User: My target is a carboxypeptidase regulatory-like domain-containing protein from Pirellulales, possibly just one domain of it: MFAYQLRSSLLLAILACCLLGCGDGRPTRVPISGKITVDGQPLKFGVIVFKPATGRASSGRLDADGRYVLSTYDRGDGAIAGDYTVTISGNEQLSETSHRWHAPKKYSDPTASGLTATVESPRDDLNFELTWDGGKPFVEKF

The starting binder is this nanobody: QVQLQESGGGLVQPGGSLRLSCAASGTDLSVYKVGWYRQAPGKERELVASIDFFGDIKYAESVEGRFTISRDNVKNTLYLQMNSLKPEDTAMYYCRDGYTNSWGQGTQVTVSS

How does it sit?

Expert: All structures and binding effects here are computed, not measured, and may be mistaken. Numbering runs sequentially along each chain.

In CDR1, Asp28 forms a salt bridge with target Lys51, while Val31 and Tyr32 cover target Val49, Ala57 and Val47. In CDR2, Phe53 lies across target Ala57, Ser58, Ser59 and Ser71, with Phe54 alongside, and Asp52, Asp56 and Lys58 form salt bridges. CDR3 contributes Arg96, Tyr99 and Thr100, and framework residues Tyr37, Leu47 and Trp103 also touch the target.

User: What does R96S do in CDR3?

Expert: Predicted affinity decreases. Arg96 rests against target Phe142, whereas the short serine makes no steady contact. The pose shifts, and binder Asp28 loses its salt bridge. New contacts from binder Tyr99 and Asn101 apparently don't compensate.

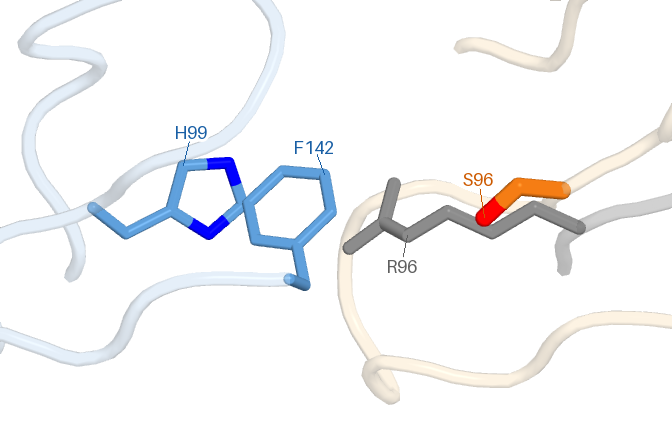
R96S near target His99 and Phe142, with the old side chain gray, the new one orange and target residues blue. In every panel, a dashed line is a polar contact in that particular model; the text follows the consensus of the predictions, so the two can differ.

User: And F53W in CDR2?

Expert: The modelled interface deteriorates. Tryptophan keeps target Ser59 but trades Ala57, Ser58 and Ser71 for Val47, Gly60 and Arg61. The larger ring probably cannot settle where phenylalanine does.

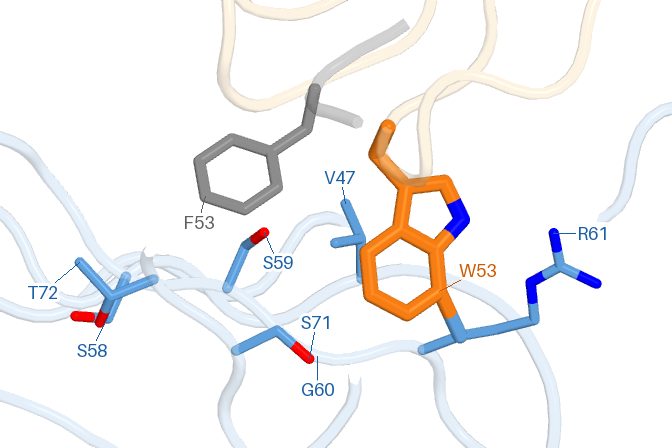
F53W with target Val47, Ser58, Ser59, Gly60, Arg61, Ser71 and Thr72.

User: What about N101K in CDR3?

Expert: This swap lowers predicted affinity. Asn101 only grazes target Trp101, Lys105 and Ser108. Lysine reaches target His99, but binder Asp28, Tyr37 and Tyr99 each lose packing, which may outweigh that gain.

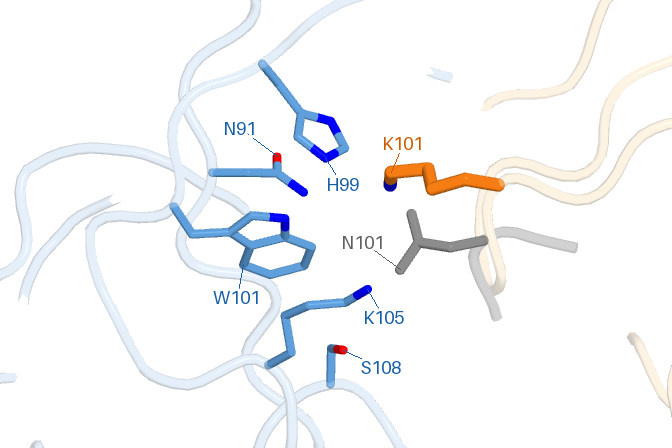
N101K with target Asn91, His99, Trp101, Lys105 and Ser108.

User: How does F53H fare?

Expert: Predicted affinity falls. Phenylalanine's seat on target Ala57 and the nearby serines gives way to no reliable placement of the binder. Histidine may be too small and polar, though there are no trustworthy contacts to confirm that.

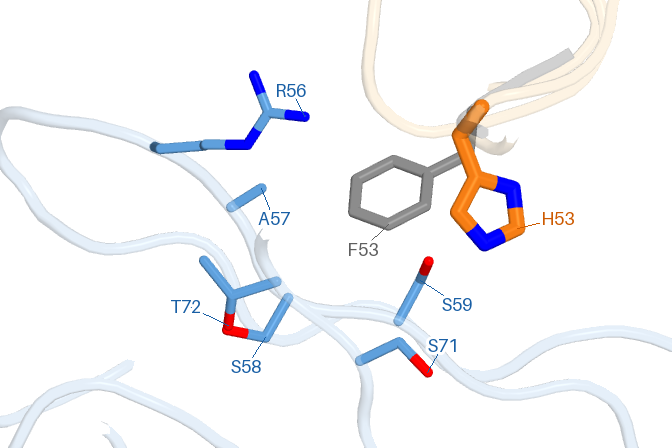
F53H with target Arg56 through Ser59, Ser71 and Thr72.

User: And next door, F54A?

Expert: The modelled interface deteriorates sharply. Phe54 packs against target Arg61, Ser71 and Arg75, and with alanine the pose becomes uncertain. Aromatic rings pack well along arginine side chains, which a lone methyl group presumably cannot match.

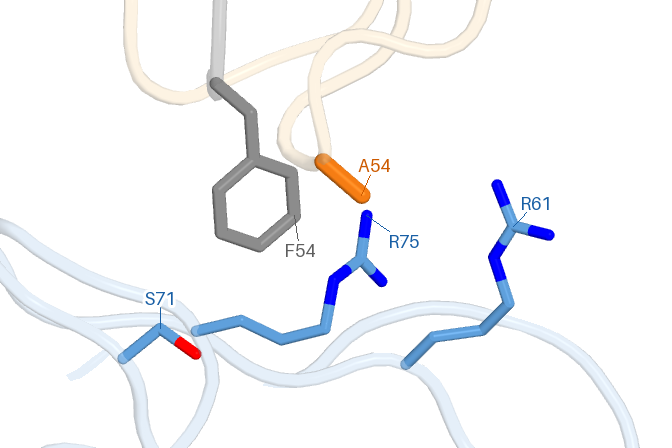
F54A with target Arg61, Ser71 and Arg75.

User: What happens with Y99Q in CDR3?

Expert: Predicted affinity drops. Tyr99 covers target Val49, Thr87 and Pro110, while glutamine merely brushes Ser89, Ser108 and Pro110. This partly nonpolar patch seems to prefer a ring to a flexible amide.

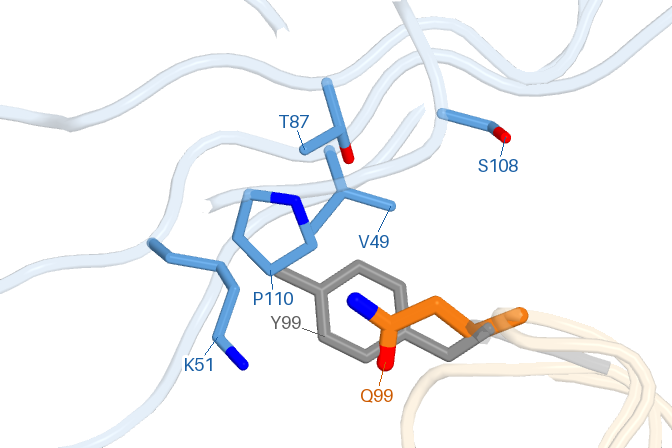
Y99Q with target Val49, Lys51, Thr87, Ser108 and Pro110.

User: How about D28H in CDR1?

Expert: The variant has lower predicted affinity than the parent sequence. Histidine still touches target Lys51, but the salt bridge is gone, and binder Phe53 slips off target Ser58 and Ser59. Binder Tyr99 gains hydrogen bonds, yet the lost negative charge likely matters more.

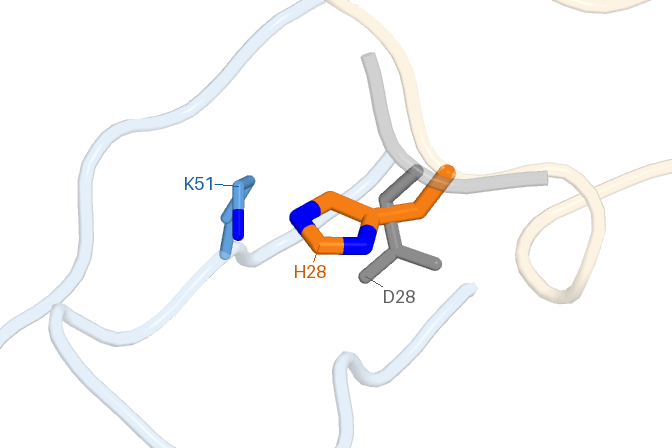
D28H with target Lys51.

User: What does R96K give?

Expert: A poorer modelled interface. Lysine keeps both the charge and the contact with target Phe142, but binder Asp28, Tyr32 and Tyr99 lose packing. The local contacts don't explain this, though serine's similar outcome suggests something specific to arginine.

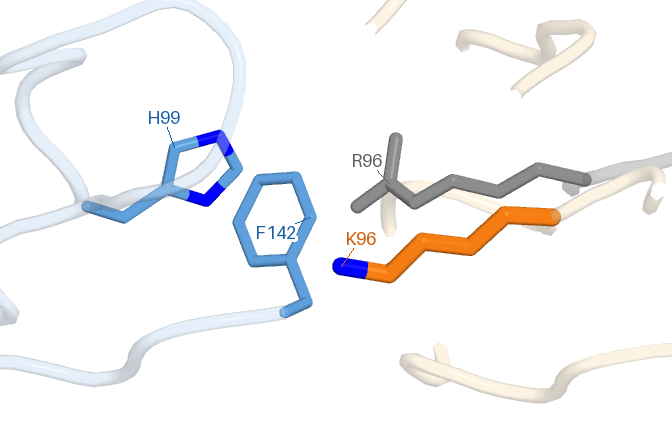
R96K with target His99 and Phe142.

User: And V31R in CDR1?

Expert: Predicted affinity decreases steeply. Val31 sits on target Val49 and Ala57, and with arginine no dependable pose emerges. A long, positive side chain may be unwelcome so near target Lys51 and Arg56.

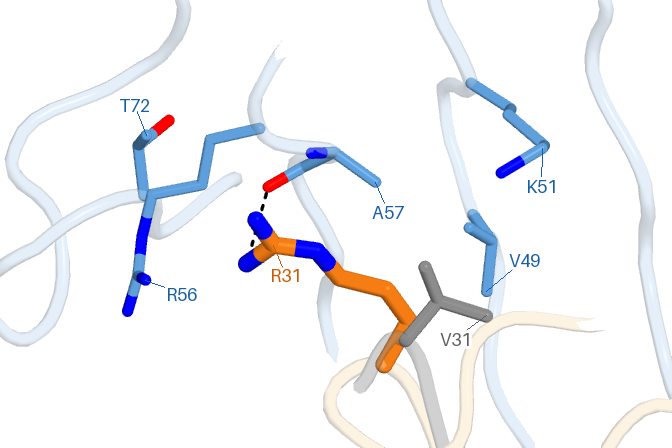
V31R with target Val49, Lys51, Arg56, Ala57 and Thr72.

User: What about Y99R?

Expert: The modelled interface worsens. Arginine exchanges tyrosine's contacts with target Val49, Thr87 and Pro110 for Ser108 alone, and binder Val31, Tyr32 and Thr100 also lose packing. Like glutamine, it seems a poor substitute for the ring.

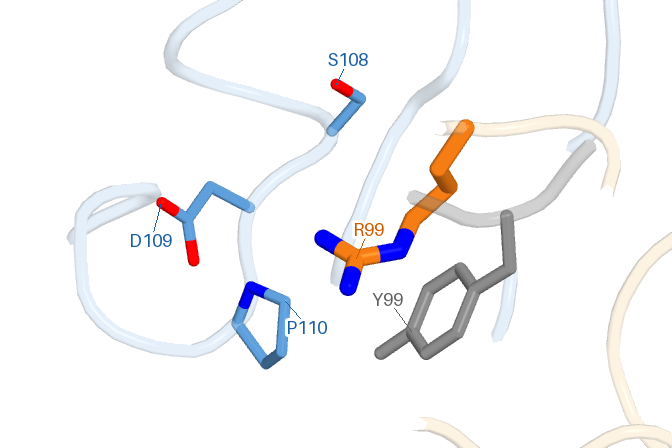
Y99R with target Ser108, Asp109 and Pro110, the old binder laid onto the new pose.

User: How does V31D fare?

Expert: Predicted affinity increases, and this variant becomes the parent sequence. Aspartate keeps target Val49, gives up Ala57 and forms a salt bridge with Lys51. Given arginine's result here, charge complementarity is a likely reason.

The pose also shifts. Binder Phe53 gains packing and a backbone hydrogen bond with target Arg56, and Phe54 reaches target Tyr73, while binder Asp28, Tyr37 and Leu47 lose some packing.

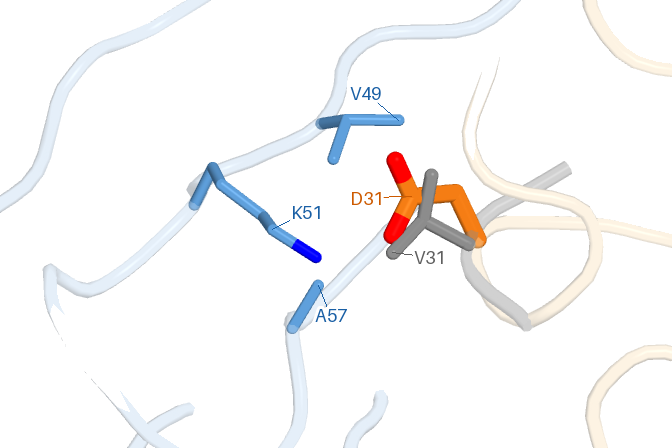
V31D with target Val49, Lys51 and Ala57.

User: On that parent sequence, what does F53I do?

Expert: The modelled interface deteriorates badly. Phe53 spans target Arg56, Ser58, Ser59, Ser71 and Thr72, but isoleucine only skims Val47 and Ser59. The pose moves, and the backbone hydrogen bond to Arg56 disappears. Together with tryptophan and histidine, this suggests that the site needs phenylalanine's flat shape and size as well as its hydrophobicity.

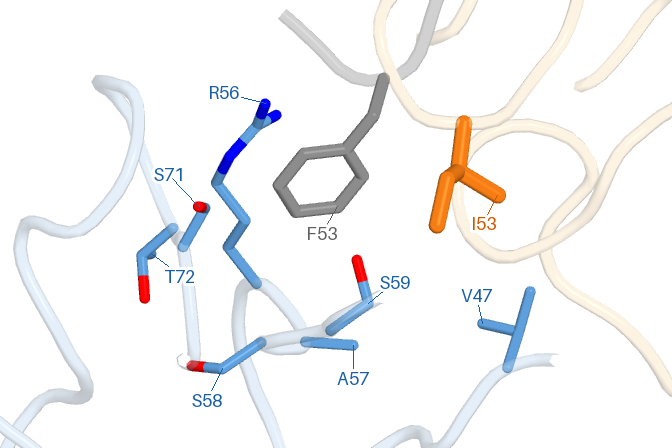
F53I with target Val47, Arg56 through Ser59, Ser71 and Thr72.

User: And Y99F?

Expert: The modelled interface improves, so the swap joins V31D in the parent sequence. In the current pose, Tyr99 packs against target Val47, Val49, Thr87 and Ser89. Phenylalanine gives up a hydrogen bond to Thr87 but retains that packing and a backbone hydrogen bond to Ser89, and adds Ile88 and Ser108. Binder Phe53 also regains target Ala57. The ring, which glutamine and arginine lack, appears to matter more than the hydroxyl.

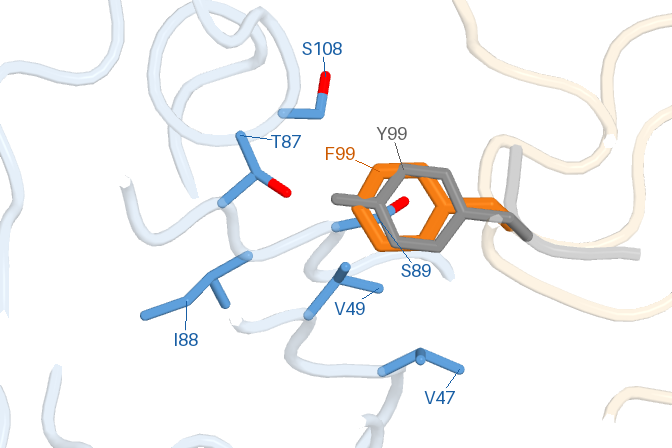
Y99F with target Val47, Val49, Thr87, Ile88, Ser89 and Ser108.

User: What happens with F54N?

Expert: There is a large decrease in predicted affinity. Phe54 now lies against target Ser71, Tyr73, Asp74 and Arg75, and asparagine leaves the binder without a convincing pose. As with alanine, losing the broad aromatic surface is the probable cause.

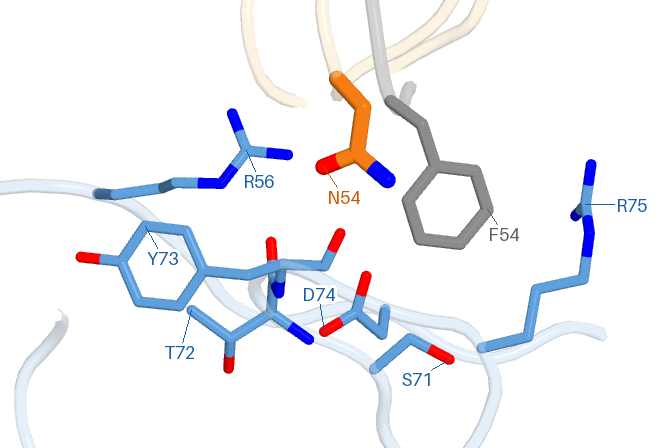
F54N with target Arg56 and Ser71 through Arg75, the variant laid onto the earlier design's pose.

User: And G98F in CDR3?

Expert: Predicted affinity rises, and the swap is kept. Gly98 has no steady target contact, and phenylalanine only lightly touches target Asn91 and Gln93. Elsewhere, binder Tyr37 gains a hydrogen bond to target Glu96. So little direct contact hardly explains the gain, but replacing glycine might steady the loop.

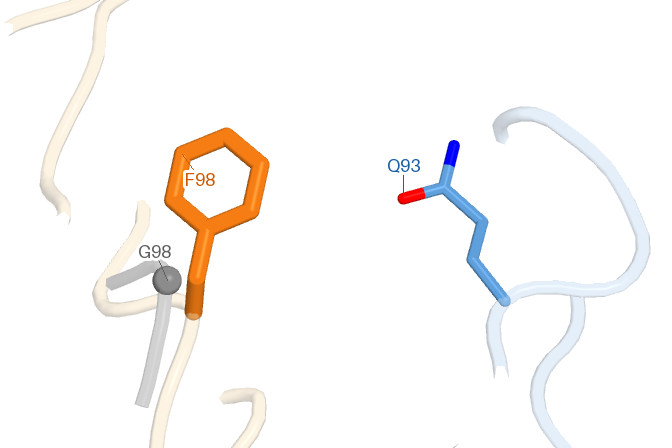
G98F with target Gln93.

User: Which design comes out best overall?

Expert: The one carrying V31D, G98F and Y99F, whose modelled interface is confident and far better than the starting one: QVQLQESGGGLVQPGGSLRLSCAASGTDLSDYKVGWYRQAPGKERELVASIDFFGDIKYAESVEGRFTISRDNVKNTLYLQMNSLKPEDTAMYYCRDFFTNSWGQGTQVTVSS

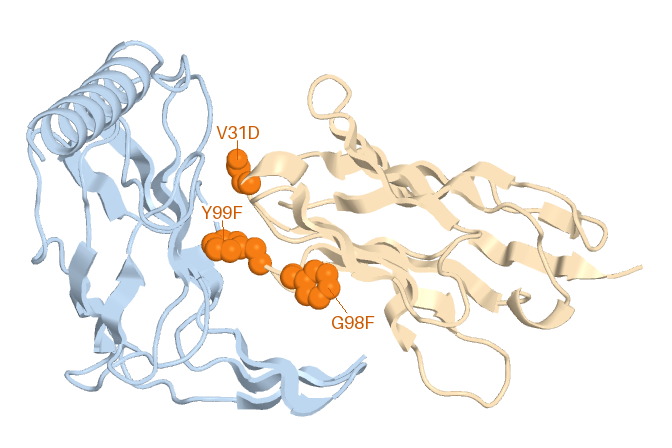
The whole final complex, with the target pale blue, the binder pale orange and side chains that differ from the start as orange spheres.

User: So what does this target want from a binder?

Expert: The predictions favor well-fitted aromatic rings backed by complementary charges. Binder Phe53 covers target Arg56 through Ser59 and Thr72, Phe54 lies on the target loop around Tyr73 to Arg75, and Phe99 covers the strand surface of target Val47, Val49 and Thr87 through Ser89.

Around those rings, they favor acidic side chains at binder positions 28 and 31, both paired with target Lys51. Binder Asp56 similarly pairs with target Arg75, though no variant tests it. Binder Arg96, which ends up hydrogen bonding to target Gln93 and His99, is preferred to serine or lysine. Phenylalanine beats glycine at 98, perhaps indirectly.

On the binder, the predictions argue against arginine at 31, histidine at 28, lysine at 101, small side chains at 54 and flexible polar ones at 99. At 53, a larger ring, a more polar ring and a branched aliphatic side chain all fall short of phenylalanine.